Changing a nanobody at its interface with WAPL

The target is WAPL (Wings apart-like protein) from Andropogoneae, possibly a single domain of it: MEAEEYGEMMESVDEVTFALDELRPAAQKRTRRASLLALRGICASAERRRVLRSQGLVQQIIDAILVLDIDDPPCAIAAGALLFVLASDVSTS

The starting nanobody, numbered sequentially along its chain: EVQLVESGGGVVQPGGSLRLSCVASRILSDENIFAWYRQTPGNQRDWLATIIGDTITFYADSVKGRFTVSRDNAKNTVYLQMNSLRPEDTALYYCRDIPTPYWGQGTLVTVSS

A model of the two together, with the target as the first chain:
């Protein structure tokens, strides 16, 4: 396993952890948009989603998005895309 | 403009049941994501339930086991079945299509003790 690839995956874990802190209900709308867009970018990769799942972060992202009171279209679109891709990966019924 | 119309609220005794409806002004597809919220005066809206497609559902802990979200795409309608209602469920209930950042007027549910 190449060290460069491992480092990139662990940066994604750090980036997600930071974005989750910024999605707290008290966070400003400006930081919320940036965090949702960053999460959408990270979660577009199936490999990165697998790493995040192994760290227990996928469910944390889902939980954070579910409770958001989103009041602007870019955030709503990003939140919808995230829920769709993340819930489809772990679909249970 | 996109409108969501909530209905089905009313007055019910504790332990009773109600079924809320949310009708969209536009045609729905399996890719839409719908959520239900409720709000008491002076507070932020609380998330209750989300449905993605026909089968993927999420619930807040406070309503899990008592509330069920479902959808009927042929009728452009999302439902919230509420069972075992408690006085603390008294609130104004809203539904929302997650990609659309608009709120309807809501439907009032009153559970009298």
């Amino acid at each position: 396993m190449e060290a460069e690839e491992y480092g990139e995956m662990m940066e994604s874990v750090d980036e997600v952890t930071f974005a989750l802190d910024e999605l707290r209900p008290a966070a400003q709308k400006r930081t919320r948009r940036a965090s949702l867009l960053a999460l959408r970018g990270i979660c577009a990769s199936a490999e990165r989603r697998r790493v995040l799942r192994s760290q227990g972060l996928v469910q944390q992202i889902i939980d954070a998005i579910l409770v958001l009171d989103i009041d602007d279209p870019p955030c709503a679109i990003a939140a919808g895309a995230l829920l769709f891709v993340l819930a489809s990966d772990v679909s249970t019924s | 403009e996109v409108q969501l119309v909530e209905s089905g609220g009313g007055v019910v005794q504790p332990g009773g049941s109600l079924r809320l409806s949310c009708v969209a002004s536009r045609i729905l597809s399996d890719e839409n994501i719908f959520a239900w919220y409720r709000q008491t005066p002076g507070n932020q809206r609380d998330w209750l339930a989300t449905i993605i497609g026909d089968t993927i559902t999420f619930y807040a802990d406070s309503v899990k086991g008592r509330f069920t979200v479902s959808r009927d795409n042929a009728k452009n309608t999302v439902y919230l079945q509420m069972n075992s209602l408690r006085p603390e469920d008294t609130a104004l209930y809203y539904c929302r299509d997650i990609p659309t950042p608009y709120w309807g007027q809501g439907t009032l549910v009153t559970v009298s003790s």

All structures and effects here come from computation, not from experiment.

Round 1. Predicted effect on affinity, P101Q: detrimental. In the nanobody's CDR3, P101 rests against the target's D71 and P73. With glutamine there, no reliable complex emerges, so there are no new contacts to compare. A flexible, polar side chain may be a poor substitute for the nonpolar ring. The starting design remains the incumbent.

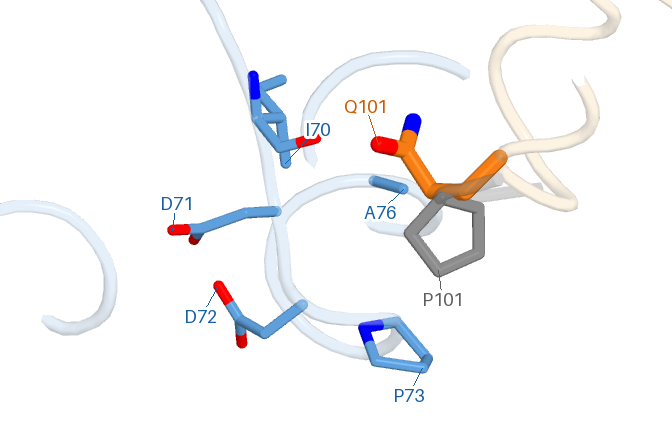
P101Q with the old side chain in gray, the new one in orange and target residues I70, D71, D72, P73 and A76 in blue. Only one of the repeated predictions is pictured each time, with dashes for its possible hydrogen bonds; the text follows the consensus of the predictions, so the two can differ.

Round 2. When it comes to I52V, predicted binding stays about where it was. I52 in CDR2 lies against the target's L83, and the smaller valine meets both L83 and F84. Elsewhere, the binder's W47 loses target V67 and its R96 stops packing against target I70. Gain and losses may cancel, and the change is not kept.

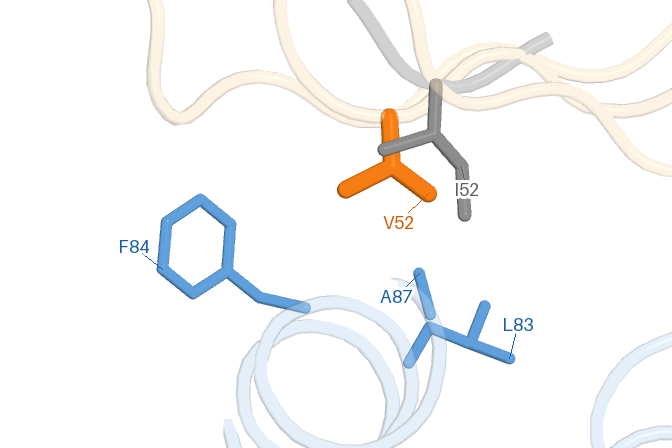
I52V beside target residues L83, F84 and A87.

Round 3. The I56P variant is dropped, as it is predicted to bind far worse. I56 in CDR2 covers the target's A87, while the proline version finds no dependable placement. Proline removes the branched side chain and restricts the backbone, and either could disturb this loop.

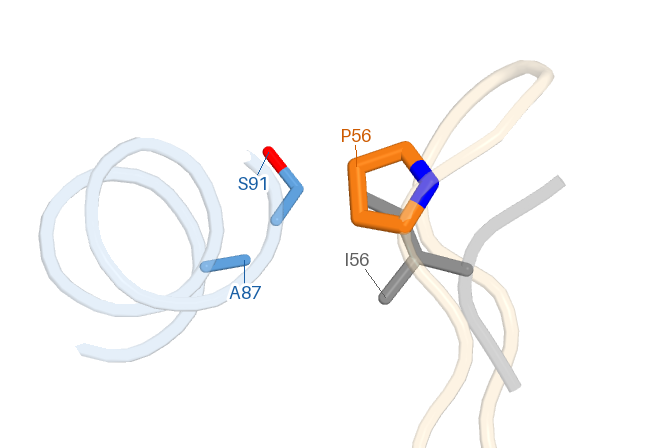
I56P beside target residues A87 and S91.

Round 4. Carrying I98K, the nanobody is predicted to be a weaker binder than the incumbent. I98 in CDR3 sits on the target's A79, and with lysine the docking becomes uncertain. A charge is probably costly to bury against this nonpolar stretch of helix. The isoleucine stays.

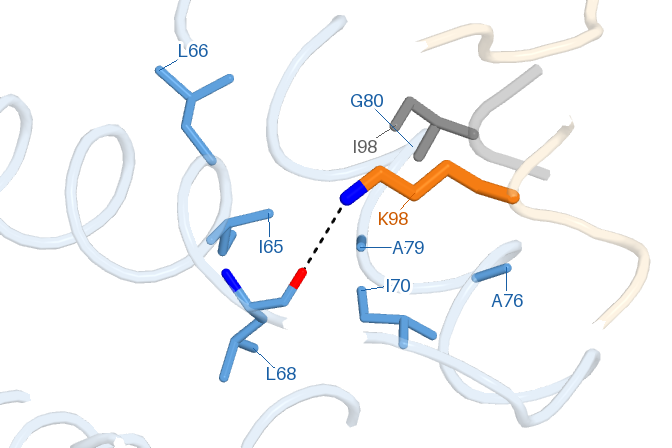
I98K among target residues I65, L66, L68, I70, A76, A79 and G80.

Round 5. Expected effect on affinity, I33H+F58N: strongly detrimental. I33 in CDR1 contacts the target's G80 and L83, and F58 in CDR2 spans its I62, L66 and A87. The variant has no convincing bound position and is discarded. Both changes put polar groups on a hydrophobic surface, a plausible cause, though their shares cannot be separated.

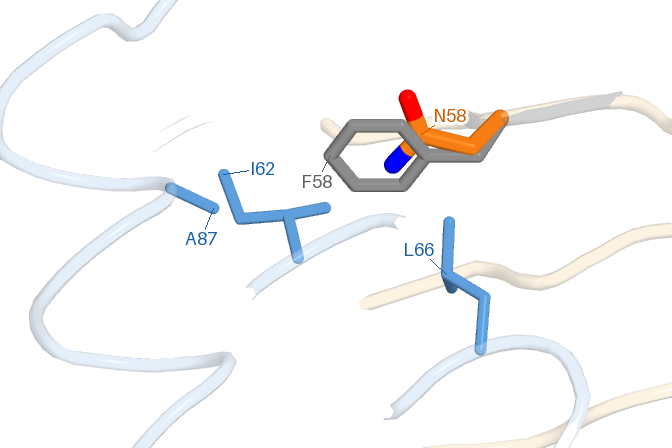
F58N near target residues I62, L66 and A87, with the variant laid onto the earlier design's pose.

Round 6. With T55I+I98L, modelled binding is roughly unchanged. Position 55 in CDR2 has no lasting contact with the target as either residue. Where I98 sat on the target's A79, leucine only grazes I70 and A76. The nanobody shifts, and its I33, R96 and P101 lose their packing on target L83, I70 and D71, respectively. The contacts do not explain why this costs so little. Neither change is kept.

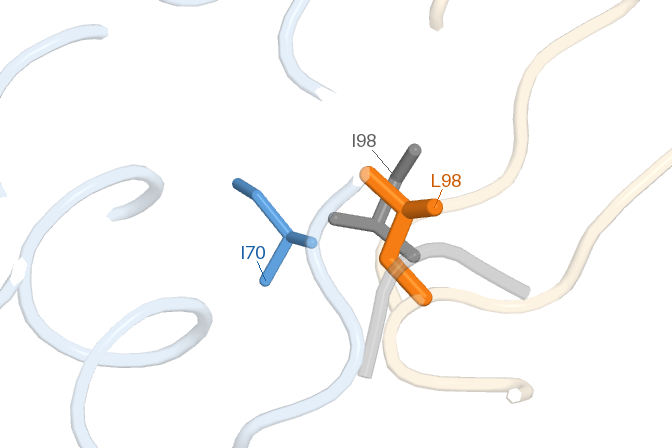
I98L near target residue I70, with the old binder laid onto the new pose.

Round 7. The T100V+P101A variant brings no real predicted gain or loss. In CDR3, threonine and valine at 100 both just brush the target's A76. Alanine at 101 keeps proline's contacts with target D71 and P73 and adds D72. The ring thus seems dispensable when a small nonpolar residue replaces it, at least in this pairing. The incumbent stands.

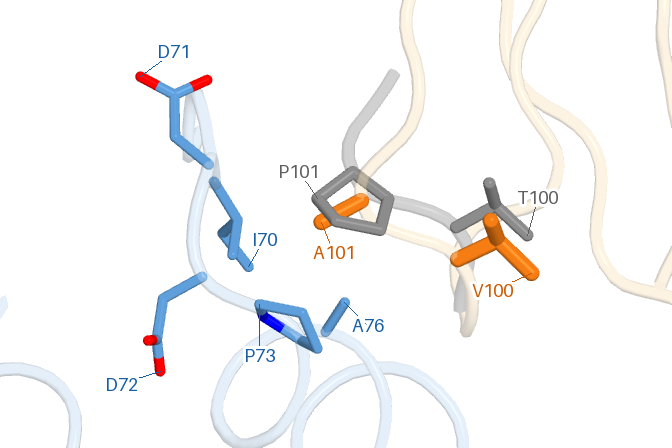
T100V+P101A beside target residues I70, D71, D72, P73 and A76.

Round 8. Carrying I52V+P99Y, the nanobody is probably a stronger binder than the incumbent, according to the model. P99 in CDR3 only skims the target's A76 and I77, whereas tyrosine lies on G80 and hydrogen bonds to its backbone. Glycine has no side chain, so it leaves room for a ring to approach the helix closely. V52 extends the old contact with target L83 to F84 and A87. The binder's I98 also gains target G80 and its P101 gains A76, while R96 no longer packs against I70.

Since I52V alone made little difference, the tyrosine is the likelier source of the gain, though the two may cooperate. Both changes pass into the new incumbent.

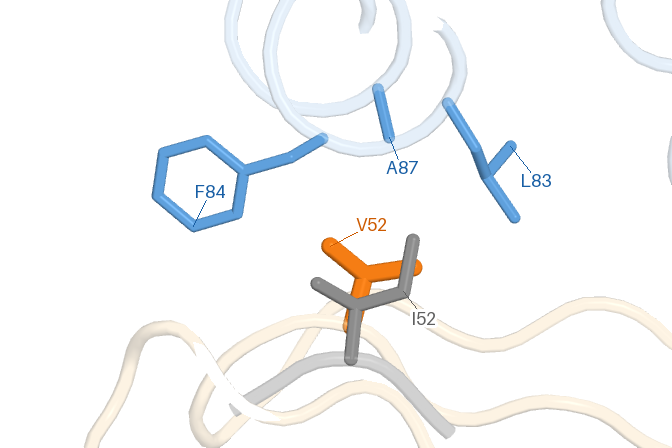
I52V with target residues L83, F84 and A87.

Round 9. Predicted effect on affinity, D30Y+I98V: beneficial. D30 in CDR1 hardly reaches the target's F84, but tyrosine settles against it, giving the phenyl ring an aromatic neighbor in place of a charge. At 98, isoleucine's packing on target G80 gives way to valine's light touch on A76 and G80. The new aromatic contact is a tempting explanation, but neither change is tried alone. Both are carried forward.

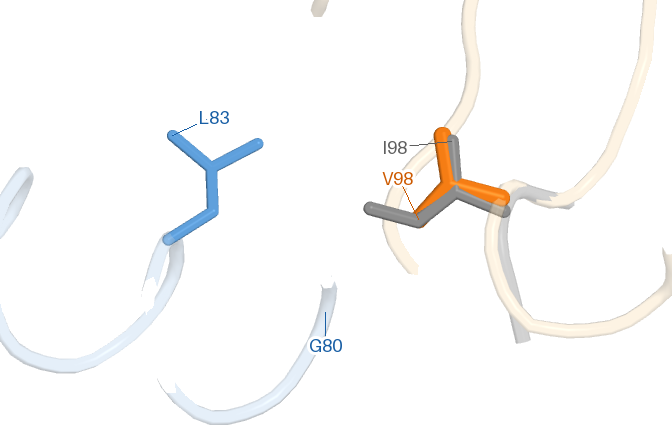
I98V beside target residues G80 and L83.

Round 10. As for I56V+Y99M, predicted binding gets worse. I56 reaches the target's A87 and S91, and the shorter valine scarcely meets A87. Methionine at 99 still lies on target G80 but gives up tyrosine's contact with I77 and the backbone hydrogen bond. The binder's P101 also loses target A76. Both changes thin the interface, so either could be responsible, and neither is kept.

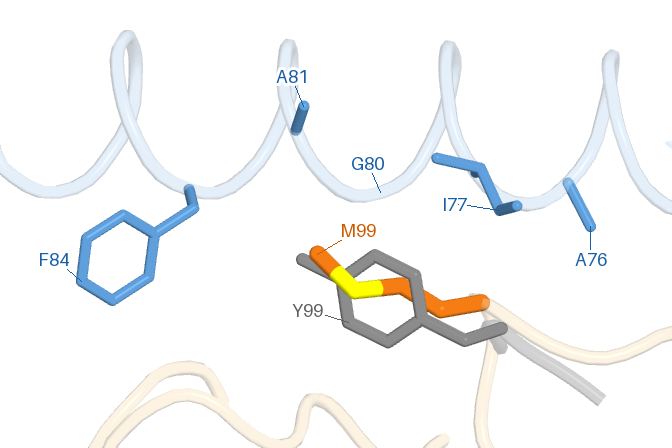
Y99M beside target residues A76, I77, G80, A81 and F84.

Round 11. The R96Y+Y99R variant is rejected, with much weaker binding expected. In the incumbent, R96 in CDR3 forms a salt bridge with the target's D69, and Y99 covers I77 and G80. The variant cannot be placed with confidence. Tyrosine cannot supply the salt bridge, and arginine brings a charge to a largely nonpolar patch, so there are two possible causes.

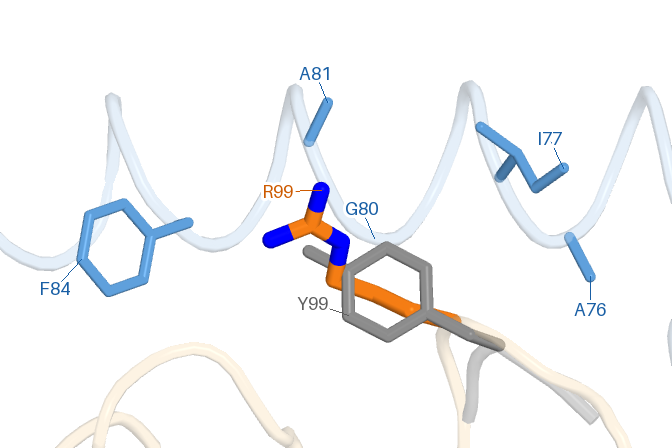
Y99R near target residues A76, I77, G80, A81 and F84, with the variant laid onto the earlier design's pose.

Round 12. Carrying I33Y+I56S, the nanobody is predicted to be a far weaker binder than the incumbent. I33 now fits against the target's G80, L83 and F84, and I56 against A87 and S91. No trustworthy complex forms after the changes. Tyrosine may be too bulky for the first site, and serine too small and polar for the second. Both isoleucines stay.

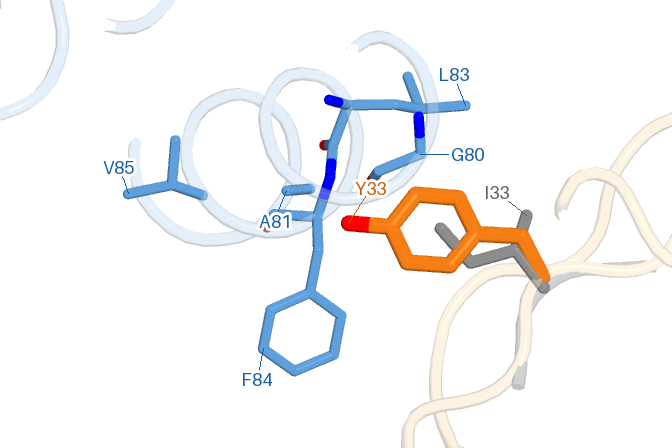
I33Y near target residues G80, A81, L83, F84 and V85, with the variant laid onto the earlier design's pose.

Round 13. Computed effect on affinity, Y99E: strongly detrimental. This lone change removes the ring that covers the target's I77 and G80 and hydrogen bonds to the G80 backbone, and it leaves no well-defined binding mode. A carboxylate has little nonpolar surface and cannot donate a hydrogen bond. Proline did allow a complex here, so the charge probably does harm beyond the loss of the ring. Y99 is retained.

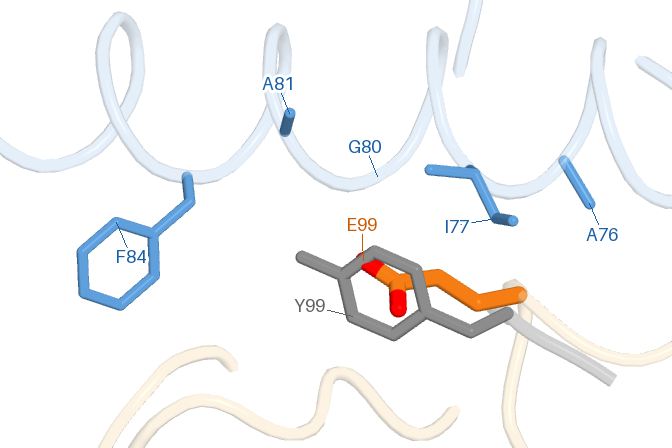
Y99E near target residues A76, I77, G80, A81 and F84, with the variant laid onto the earlier design's pose.

Round 14. When it comes to Y99E+P101R, predicted binding gets much worse. The incumbent's Y99 lies on target I77 and G80 and its P101 on D71, P73 and A76, but the variant's position is unresolved. Arginine could in principle pair with the target's D71 or D72, yet it brings no rescue. Because Y99E is so damaging alone, this says little about arginine itself. The pair is discarded.

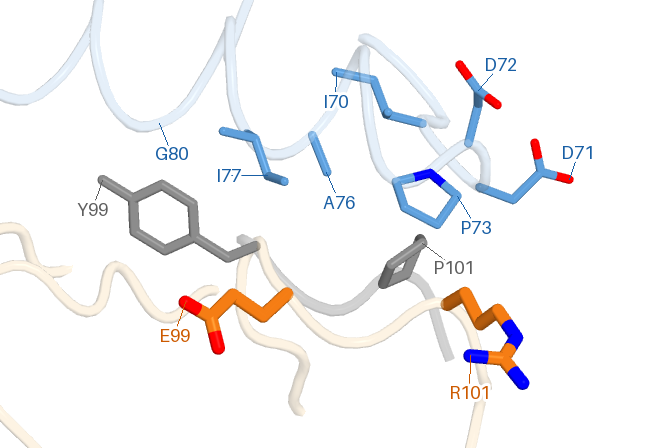
Y99E+P101R with target residues I70, D71, D72, P73, A76, I77 and G80.

Round 15. The P101I variant is a keeper, predicted to bind the target better. Proline touches the target's D71, P73 and A76. Isoleucine gives up A76 but runs along the loop through I70, D71, D72 and P73, while the binder's V52 loses target L83. Despite its aspartates, this loop seems to reward nonpolar packing, which fits the poor result with glutamine and the tolerance of alanine. This becomes the incumbent.

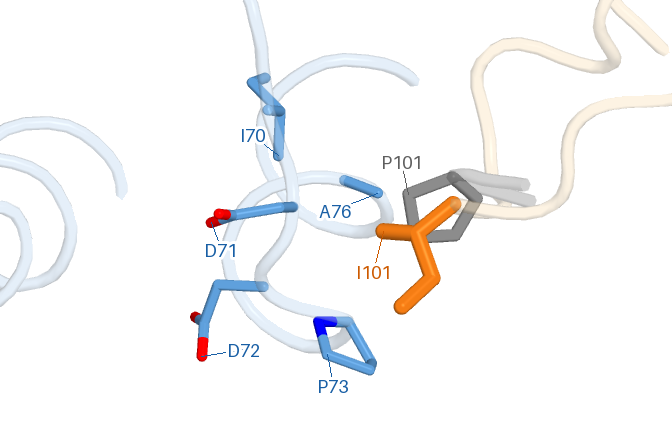
P101I beside target residues I70, D71, D72, P73 and A76.

Round 16. Carrying I33M, the nanobody is expected to be a much weaker binder than the incumbent. Methionine keeps isoleucine's contacts with the target's G80 and L83 but misses F84. The effects spread: the binder's V52 loses target A87, I56 loses S91, and Y99 loses its hydrogen bond to G80. A salt bridge from the binder's R96 to target D69 appears but does not compensate. Isoleucine's compact, branched shape probably helps seat the surrounding loops, and it stays.

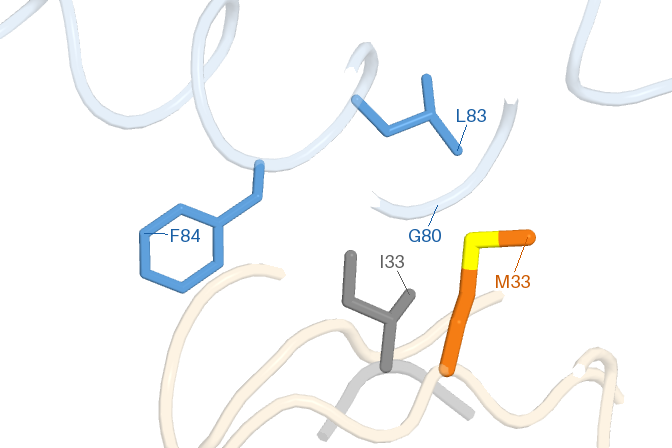
I33M beside target residues G80, L83 and F84.

Round 17. Predicted effect on affinity, I101L: detrimental. Leucine meets the same target residues as isoleucine, I70, D71, D72 and P73, so the contacts do not explain the difference. Moving the branch one carbon outward may alter the fit or the loop's preferred shape. I101 is retained.

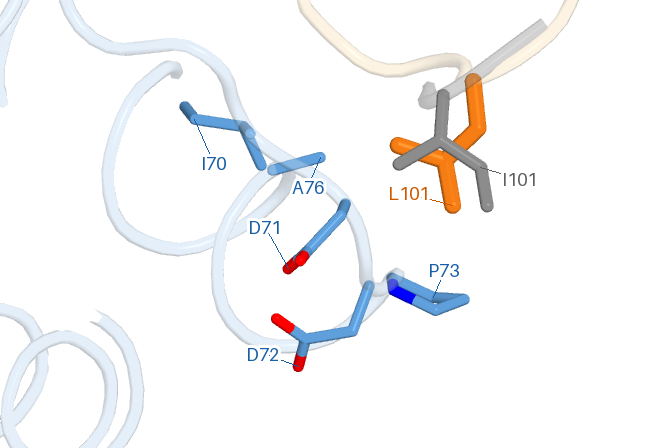
I101L beside target residues I70, D71, D72, P73 and A76.

Round 18. With T100S, modelled binding stays about where it was. Serine, like threonine, makes only glancing contact with the target's A76. Together with the earlier valine, this suggests that the side chain at 100 contributes little. The incumbent is unchanged.

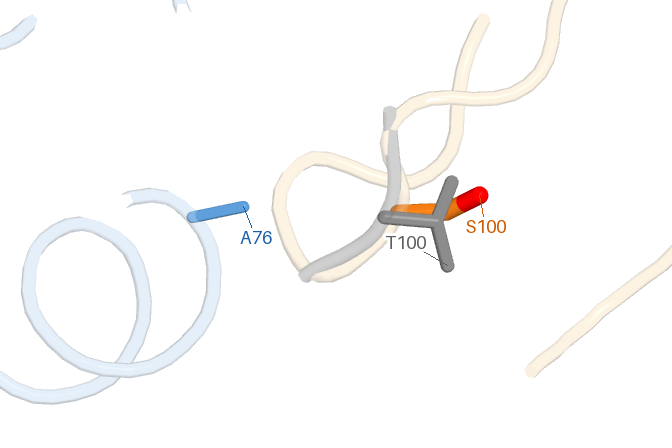
T100S beside target residue A76.

Round 19. The E31R+V52G variant is dropped, with far poorer binding predicted. E31 in CDR1 leans on the target's F84, and V52 on F84 and A87. The variant has no reliable docked arrangement. Glycine removes the packing at 52 and loosens the backbone, while arginine reverses a charge beside the same phenylalanine. Either or both could be the cause.

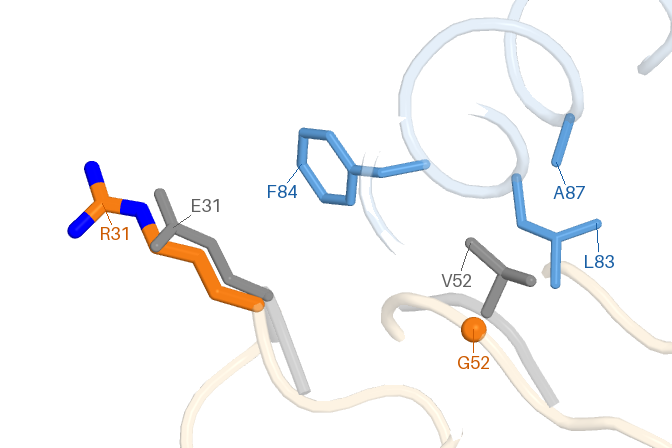
E31R+V52G near target residues L83, F84 and A87, with the variant laid onto the earlier design's pose.

The best design overall is the one from round 15, carrying D30Y+I52V+I98V+P99Y+P101I. It is predicted to bind far better than the start, with moderate confidence in the modelled interface.

Its sequence is: EVQLVESGGGVVQPGGSLRLSCVASRILSYENIFAWYRQTPGNQRDWLATIVGDTITFYADSVKGRFTVSRDNAKNTVYLQMNSLRPEDTALYYCRDVYTIYWGQGTLVTVSS

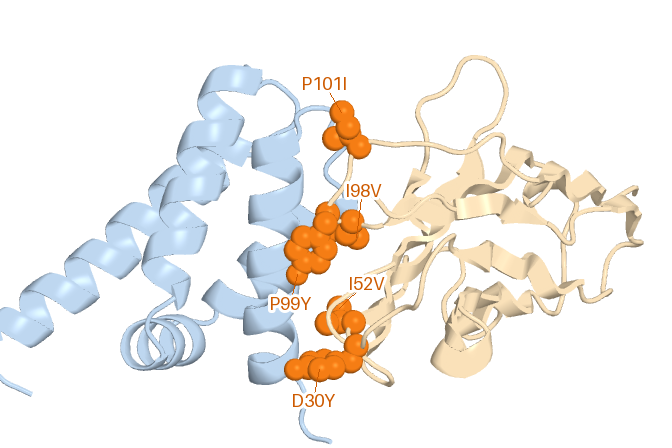
The whole final complex, with the target pale blue, the binder pale orange and the side chains that differ from the start as orange spheres.

The predictions favor a binder that covers this target's nonpolar helical surface with closely fitted hydrophobic side chains. Around target G80, L83 and F84, they favor isoleucine at binder position 33 and tyrosine at 99, which both packs on G80 and hydrogen bonds to its backbone. Valine or isoleucine serves at 52, and I56 reaches target A87 and S91. The binder's F58, with T50 and framework W47, covers the target patch of I62, L66 and V67, though none of these is changed alone. Against the target loop from I70 to P73, isoleucine at 101 is preferred over proline or leucine.

Y30 and V98 arrive together in a predicted gain, but neither is among the final model's firm contacts, where the binder's E31 rests on target F84. Positions 55 and 100 appear to offer little. The predictions argue against charge at 98 or 99, glutamine at 101, proline at 56 and methionine at 33. Paired changes add less certain warnings against polar or bulky residues at 33, a small polar residue at 58, and shrinking 56 or stripping the side chain from 52. At 33 and 101, hydrophobicity alone is not enough, and shape appears to matter as well.